# Substitution by substitution: a nanobody against a bacterial nucleotidyltransferase domain

The target is a bacterial nucleotidyltransferase domain-containing protein: MVTKQQIKQLTMKIVRDFNPVRVILFGSYGYGEPDENSDVDLLVVLPSVENRIRKSSEIHRSVFSGFPLDVIVYSEQSLNERLKKEDFFLREIIQKGQLLYETPDA

The starting binder is a 115-residue nanobody (VHH): EVQLVESGGGLVQAGESLRLSCAASGSLSKYKLVGWYRQPPGKQREGVAAIMALDIEKYAESVKGRFAISKANAKNTVYLQMNSLRPEDTAVYYCKVLLGIIDYWGQGTQVTVSS

The site centers on a target strand running from Gln98 to Glu102. Beside it are a helix carrying Lys4, Ile7, Lys8 and Thr11, and another carrying Ile94 and Gln95. The nanobody meets this surface with its three binding loops, CDR1, CDR2 and CDR3.

All structures here are computed, and every binding outcome is a prediction from a modeled interface rather than a measurement. Numbering is sequential along each chain and follows no antibody scheme. Each step is compared with the parent sequence, meaning the best design so far.

## Step 1: K32Q

Problem: Lys32, in the binder's CDR1, hydrogen-bonds to the backbone of target Gln95 and Gly97. Is the K32Q variant a stronger binder than the parent sequence, or a weaker one?

Solution: A weaker one, by prediction, and its position on the target is uncertain. Glutamine can donate hydrogen bonds, but probably lacks the reach and positive charge that suit lysine to backbone carbonyls.

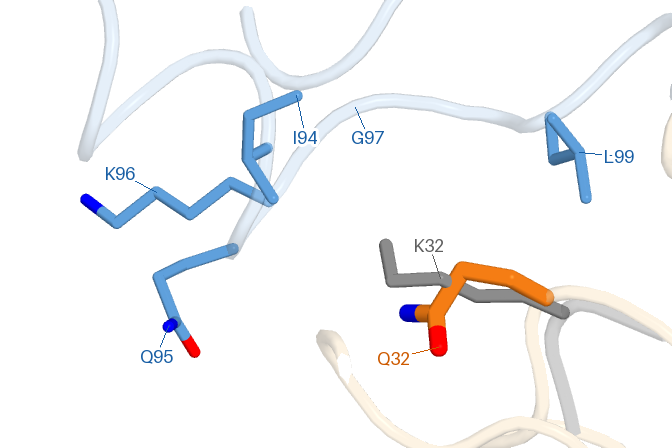
K32Q near target Gln95 and Gly97, with the old side chain gray, the new one orange and target residues blue. In every panel, a dashed line is a polar contact in that particular model; a bond that most other predictions lack is treated as absent in the text.

## Step 2: V34L

Problem: Binder Val34, in CDR1, makes no lasting contact with the target. Is V34L better, worse or the same for binding?

Solution: About the same in the model. Leucine also stays out of the interface, which likely explains why the extra carbon matters so little. The parent sequence keeps Val34.

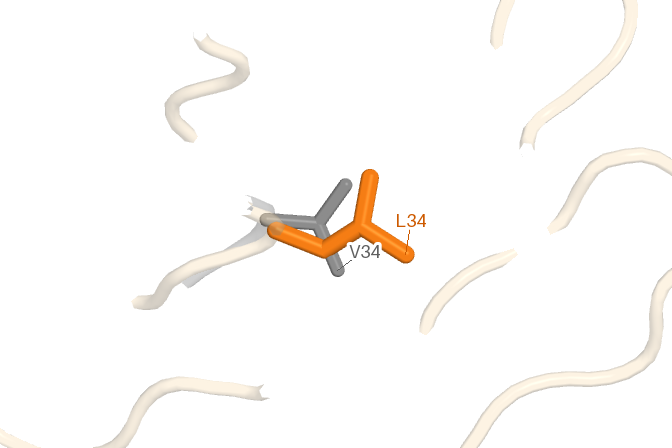
V34L, with no target residue close enough to be drawn.

## Step 3: M52V and Y59L

Problem: In the binder's CDR2, Met52 lies across target Leu100, Tyr101 and Glu102, while Tyr59 grazes target Pro104. M52V with Y59L: keep or toss?

Solution: Toss; predicted binding worsens, and no reliable arrangement emerges. Short, branched valine may be unable to span the strand as methionine does, though either substitution could be responsible.

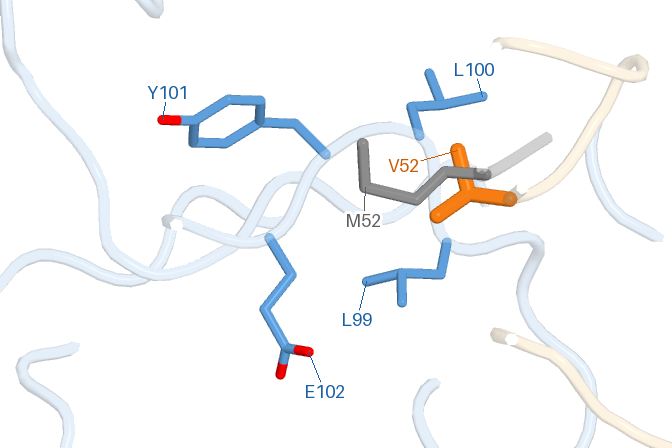
M52V beside target Leu99, Leu100, Tyr101 and Glu102.

## Step 4: L54H

Problem: Binder Leu54, in CDR2, nestles between target Lys4, Ile7 and Lys8 on the helix and Leu100 on the strand. What would you anticipate from L54H?

Solution: A predicted decline, with no dependable placement of the binder. The target's aliphatic side chains and lysine stems make a greasy patch, which probably suits a polar imidazole ring poorly.

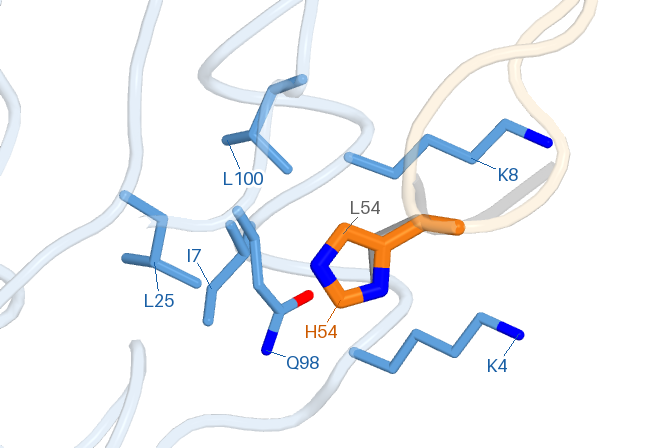
L54H laid onto the parent's pose, near target Lys4, Ile7, Lys8 and Leu100.

## Step 5: L33A

Problem: Leu33, in the binder's CDR1, rests against target Leu99 and Glu102. Were the binder to carry L33A, how would it fare?

Solution: Likely far worse than the parent sequence, and the modeled complex becomes unreliable. Cutting leucine back to a methyl group presumably removes hydrophobic contact that holds CDR1 against the strand.

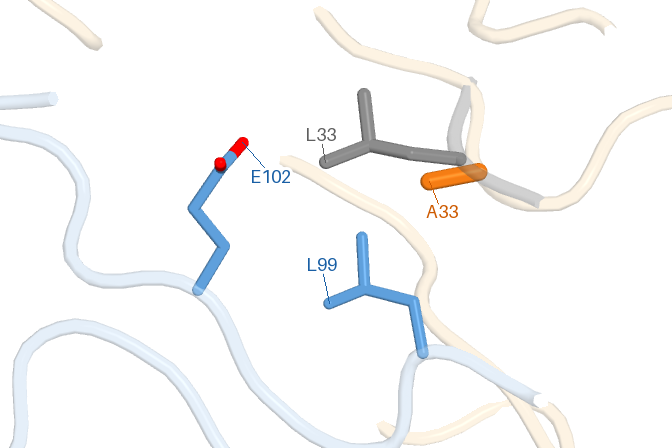
L33A laid onto the parent's pose, beside target Leu99 and Glu102.

## Step 6: I56V

Problem: Binder Ile56, in CDR2, sits against target Lys8, Thr11 and Leu100. Is I56V a good idea or a bad one?

Solution: A bad one; predicted binding drops sharply, and the binder's placement is in doubt. Valine is only one carbon smaller, so the size of the loss suggests a close fit between helix and strand.

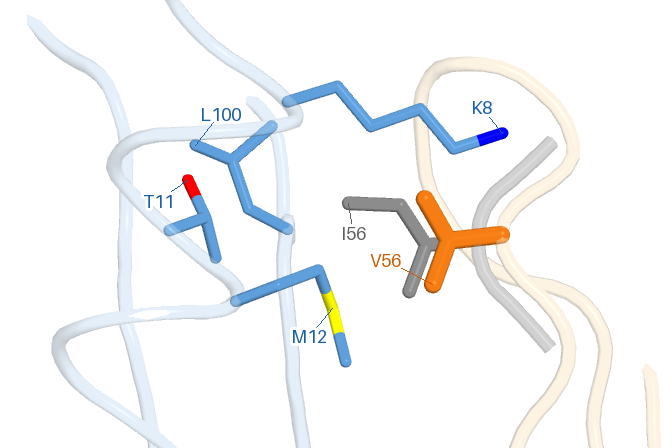
I56V laid onto the parent's pose, among target Lys8, Thr11, Met12 and Leu100.

## Step 7: L54D

Problem: Binder Leu54 touches target Ile7 and Leu100, along with the positively charged Lys4 and Lys8. Does L54D make a stronger binder or a weaker one?

Solution: A much weaker one, the model predicts, without a trustworthy bound structure. Aspartate might pair with a lysine tip, but this position seems to face the hydrocarbon stems, where burying a charge is costly.

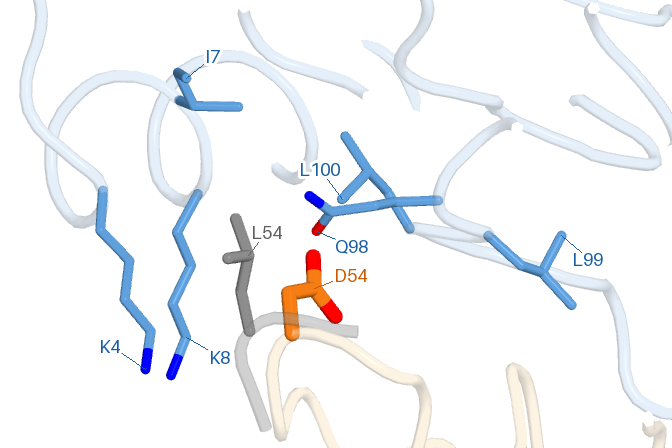
L54D laid onto the parent's pose, near target Lys4, Ile7, Lys8 and Leu100.

## Step 8: L33G and D103T

Problem: Binder Leu33 contacts target Leu99 and Glu102, while binder Asp103, in CDR3, has no consistent partner on the target. Is L33G with D103T better, worse or the same?

Solution: Worse, by prediction, and the new contacts cannot be trusted. Glycine, like alanine, probably forfeits leucine's packing. The loss is milder than with L33A, but the pairing leaves it unclear whether D103T softens it.

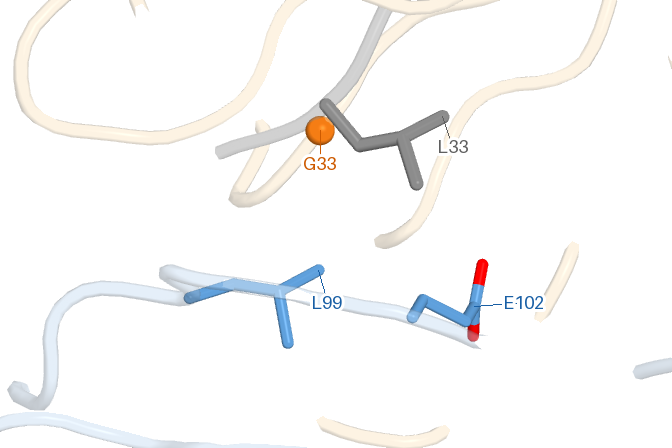
L33G beside target Leu99 and Glu102.

## Step 9: A53I

Problem: Binder Ala53, in CDR2, touches target Gln98 and Leu100, and its backbone hydrogen-bonds to that of target Leu99. A53I: keep or toss?

Solution: Toss; computed binding worsens, and the docking is uncertain. A hydrogen bond between backbones needs the chains close together, and bulky isoleucine may push them apart.

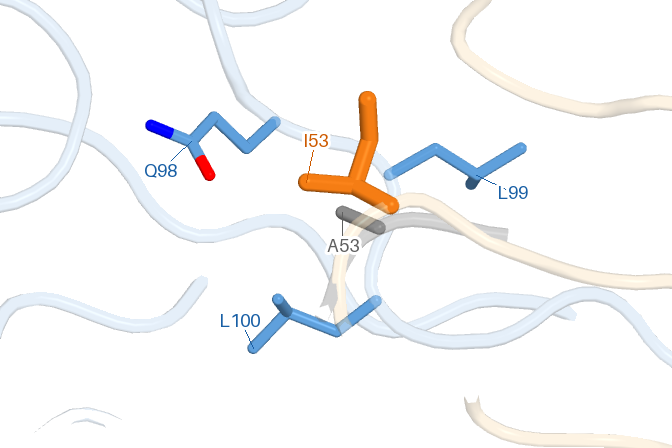
A53I against target Gln98, Leu99 and Leu100.

## Step 10: A53Q

Problem: The same binder Ala53, tucked against target Gln98 to Leu100, now gives way to a flexible, polar residue. What outcome would you expect from A53Q?

Solution: A decline in predicted binding, again with no convincing pose. Since both a polar and a nonpolar replacement lose ground, size is the likely obstacle.

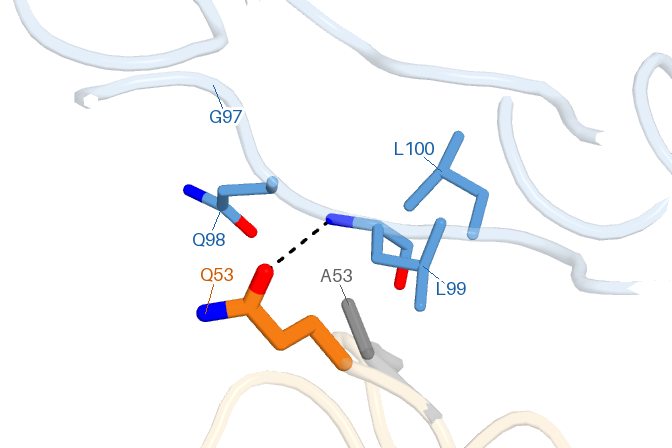
A53Q beside target Gly97, Gln98, Leu99 and Leu100.

## Step 11: L54F and I101T

Problem: Binder Leu54 contacts target Lys4, Ile7, Lys8 and Leu100, and binder Ile101, in CDR3, leans on target Ile94 and Gln95. How would a binder carrying L54F and I101T fare?

Solution: Likely better, and this variant becomes the parent sequence. Phe54 keeps target Lys4, Ile7 and Leu100, gives up Lys8 and reaches Leu25. Binder Thr101 touches only target Gln95. The larger nonpolar ring plausibly fills the space between helix and strands more completely, but neither substitution is tested alone, so the gain belongs to the pair.

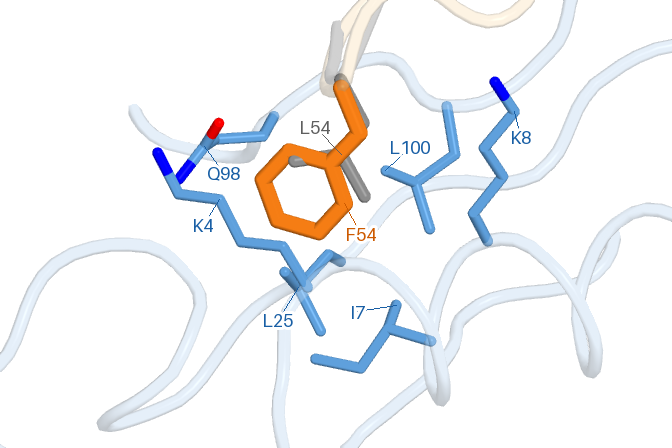
L54F among target Lys4, Ile7, Leu25 and Leu100.

## Step 12: Y59R

Problem: Binder Tyr59, in CDR2, only brushes target Pro104. Y59R: good idea or bad idea?

Solution: Neither, really; predicted binding holds steady. Arginine makes the same glancing contact, suggesting that this edge position contributes little. Tyr59 stays.

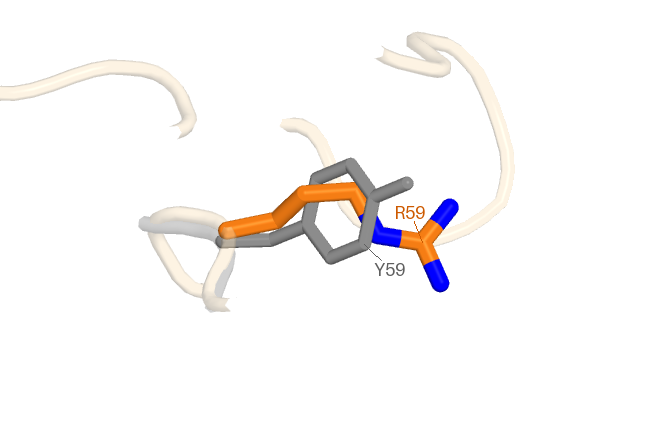
Y59R, with no target residue near enough to be drawn.

## Step 13: F54Y and L98F

Problem: Binder Phe54 sits among target Lys4, Ile7, Leu25 and Leu100, while binder Leu98, in CDR3, skims target Leu99. Do F54Y and L98F give a stronger binder or a weaker one?

Solution: A far weaker one in the model, with no well-defined complex. Tyrosine may push a hydroxyl into a nonpolar pocket, in line with the histidine and aspartate results. The new ring at binder position 98 could also crowd the interface, and the two effects cannot be separated.

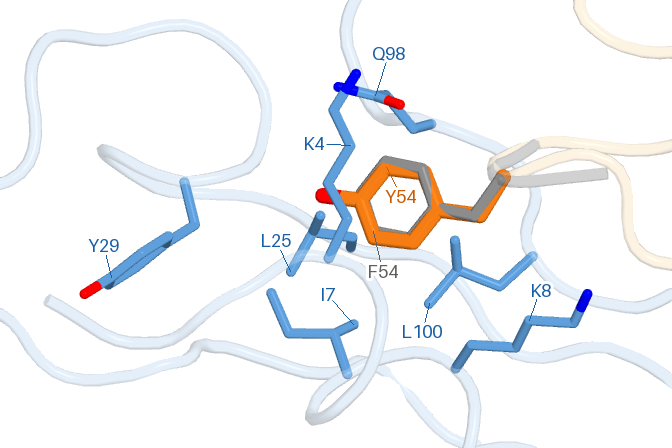
F54Y among target Lys4, Ile7, Leu25, Tyr29 and Leu100.

## Step 14: I56N

Problem: Binder Ile56 bridges target Lys8 and Thr11 on the helix and Leu100 on the strand. Is I56N better, worse or the same as the parent sequence?

Solution: Much worse, by prediction, and the binder cannot be placed reliably. Asparagine is polar and differently shaped. Together with the valine result, this suggests the site needs isoleucine's full hydrophobic bulk.

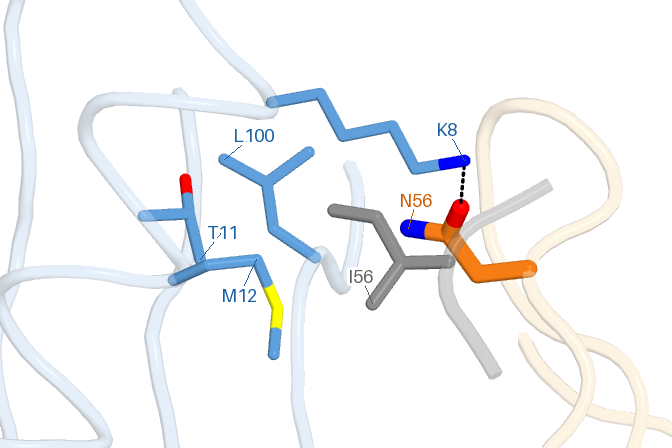
I56N among target Lys8, Thr11, Met12 and Leu100.

## Step 15: K32Y

Problem: In the current parent sequence, binder Lys32 hydrogen-bonds to the backbone of target Ile94, Gln95 and Gly97. K32Y: keep or toss?

Solution: Toss; expected binding falls steeply, leaving the pose unresolved. Lysine's ammonium group can serve several carbonyls at the end of a helix, a job that one hydroxyl on a rigid ring probably cannot do.

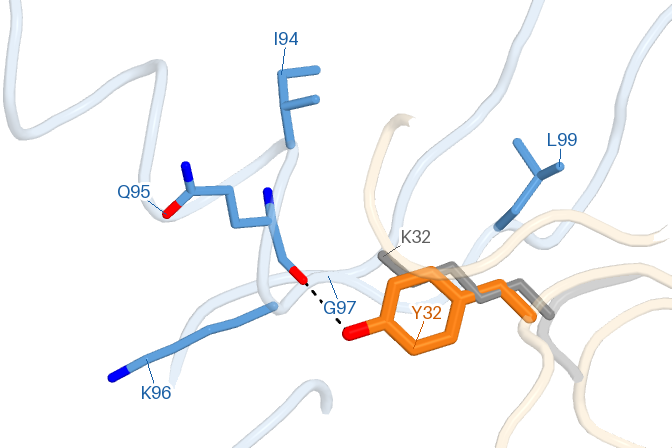
K32Y near target Ile94, Gln95 and Gly97.

## Step 16: D103Y

Problem: Binder Asp103, in CDR3, makes no persistent contact with the target. If you tried D103Y, what would you anticipate?

Solution: A predicted improvement, and D103Y joins the parent sequence. Tyr103 lies against target Glu102 and hydrogen-bonds to it. The longer side chain seems to bridge a gap, and removing a negative charge near that glutamate may also help.

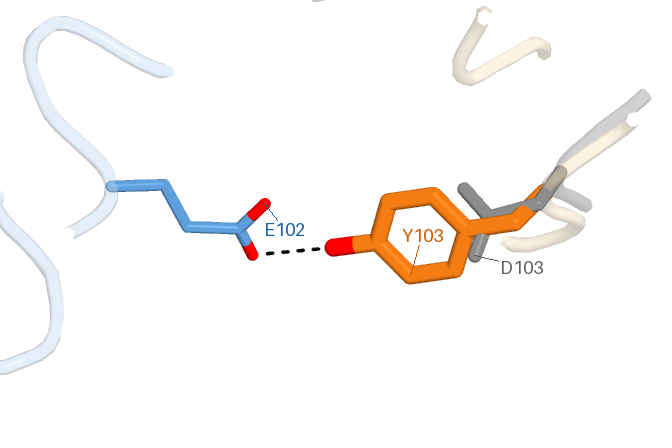
D103Y beside target Glu102.

## Step 17: K32L

Problem: Binder Lys32 still bonds to the backbone of target Ile94, Gln95 and Gly97. Were the binder to carry K32L, how would it compare with the parent sequence?

Solution: Likely far worse, with no credible bound arrangement. Leucine's side chain cannot donate hydrogen bonds at all. With glutamine and tyrosine also falling short, the position appears to need a positive charge on a long, flexible arm.

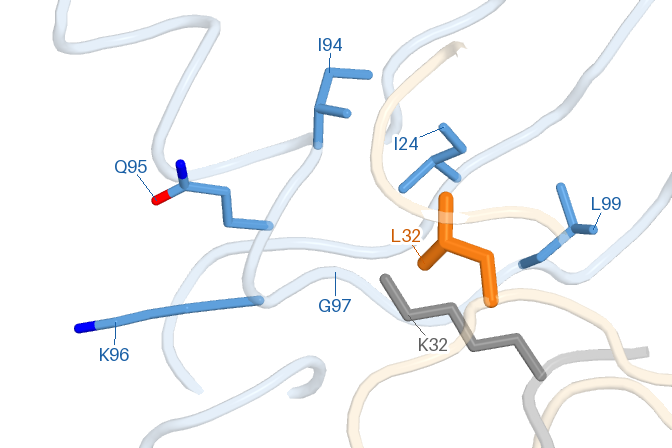
K32L near target Ile94, Gln95, Gly97 and Leu99.

## Step 18: K58A

Problem: Binder Lys58, in CDR2, rests on target Tyr101 and Pro104. Is K58A a good idea or a bad one?

Solution: A good one; predicted affinity rises a great deal, and the substitution is kept. Ala58 touches the same two target residues. Elsewhere, binder Met52 gains contact with target Leu99, while binder Tyr103 loses its packing against target Glu102 but keeps the hydrogen bond.

These small shifts do not explain so large a gain. One possibility is that lysine brings bulk and an unpaired charge to a spot where a methyl group suffices.

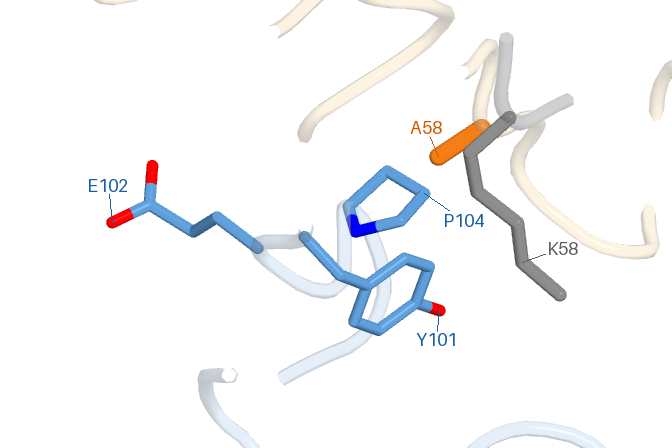
K58A beside target Tyr101, Glu102 and Pro104.

## The resulting design

The best design carries L54F, K58A, I101T and D103Y, and is predicted to bind far better than the start, with a confidently modeled interface.

Its sequence is: EVQLVESGGGLVQAGESLRLSCAASGSLSKYKLVGWYRQPPGKQREGVAAIMAFDIEAYAESVKGRFAISKANAKNTVYLQMNSLRPEDTAVYYCKVLLGTIYYWGQGTQVTVSS

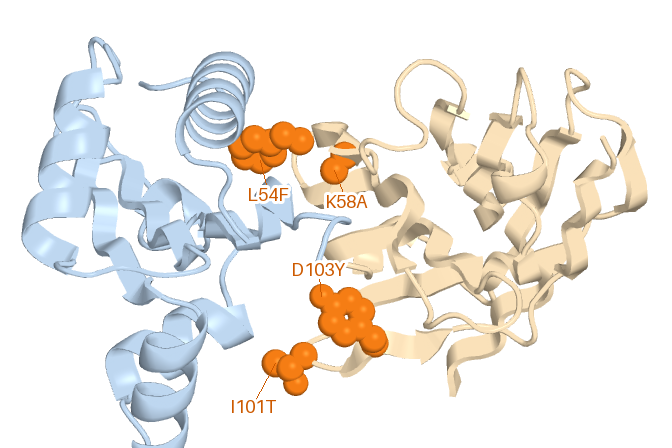
The whole final complex, with the target pale blue, the binder pale orange and the side chains that differ from the start as orange spheres.

## What this target wants from a binder

The predictions favor a closely fitted hydrophobic core around target Leu99 and Leu100. Binder Leu33 and Met52 cover the strand, while Phe54 and Ile56 fill the space toward the neighboring helix. Small side chains are preferred at binder position 53, where the backbones pair, and at 58, facing target Tyr101 and Pro104.

Around that core, the models favor polar groups with definite partners. Binder Lys32 engages the target backbone at Ile94, Gln95 and Gly97. Target Glu102 takes a hydrogen bond from binder Tyr103 and a salt bridge from binder Lys96, a position left untested. Binder Thr101 touches target Gln95, though its own contribution is unknown, and binder positions 34 and 59 tolerate the single substitutions tried.

The predictions argue against shrinking binder Leu33 or Ile56, putting polar groups at 54 or 56, enlarging Ala53, or replacing Lys32 with a neutral residue.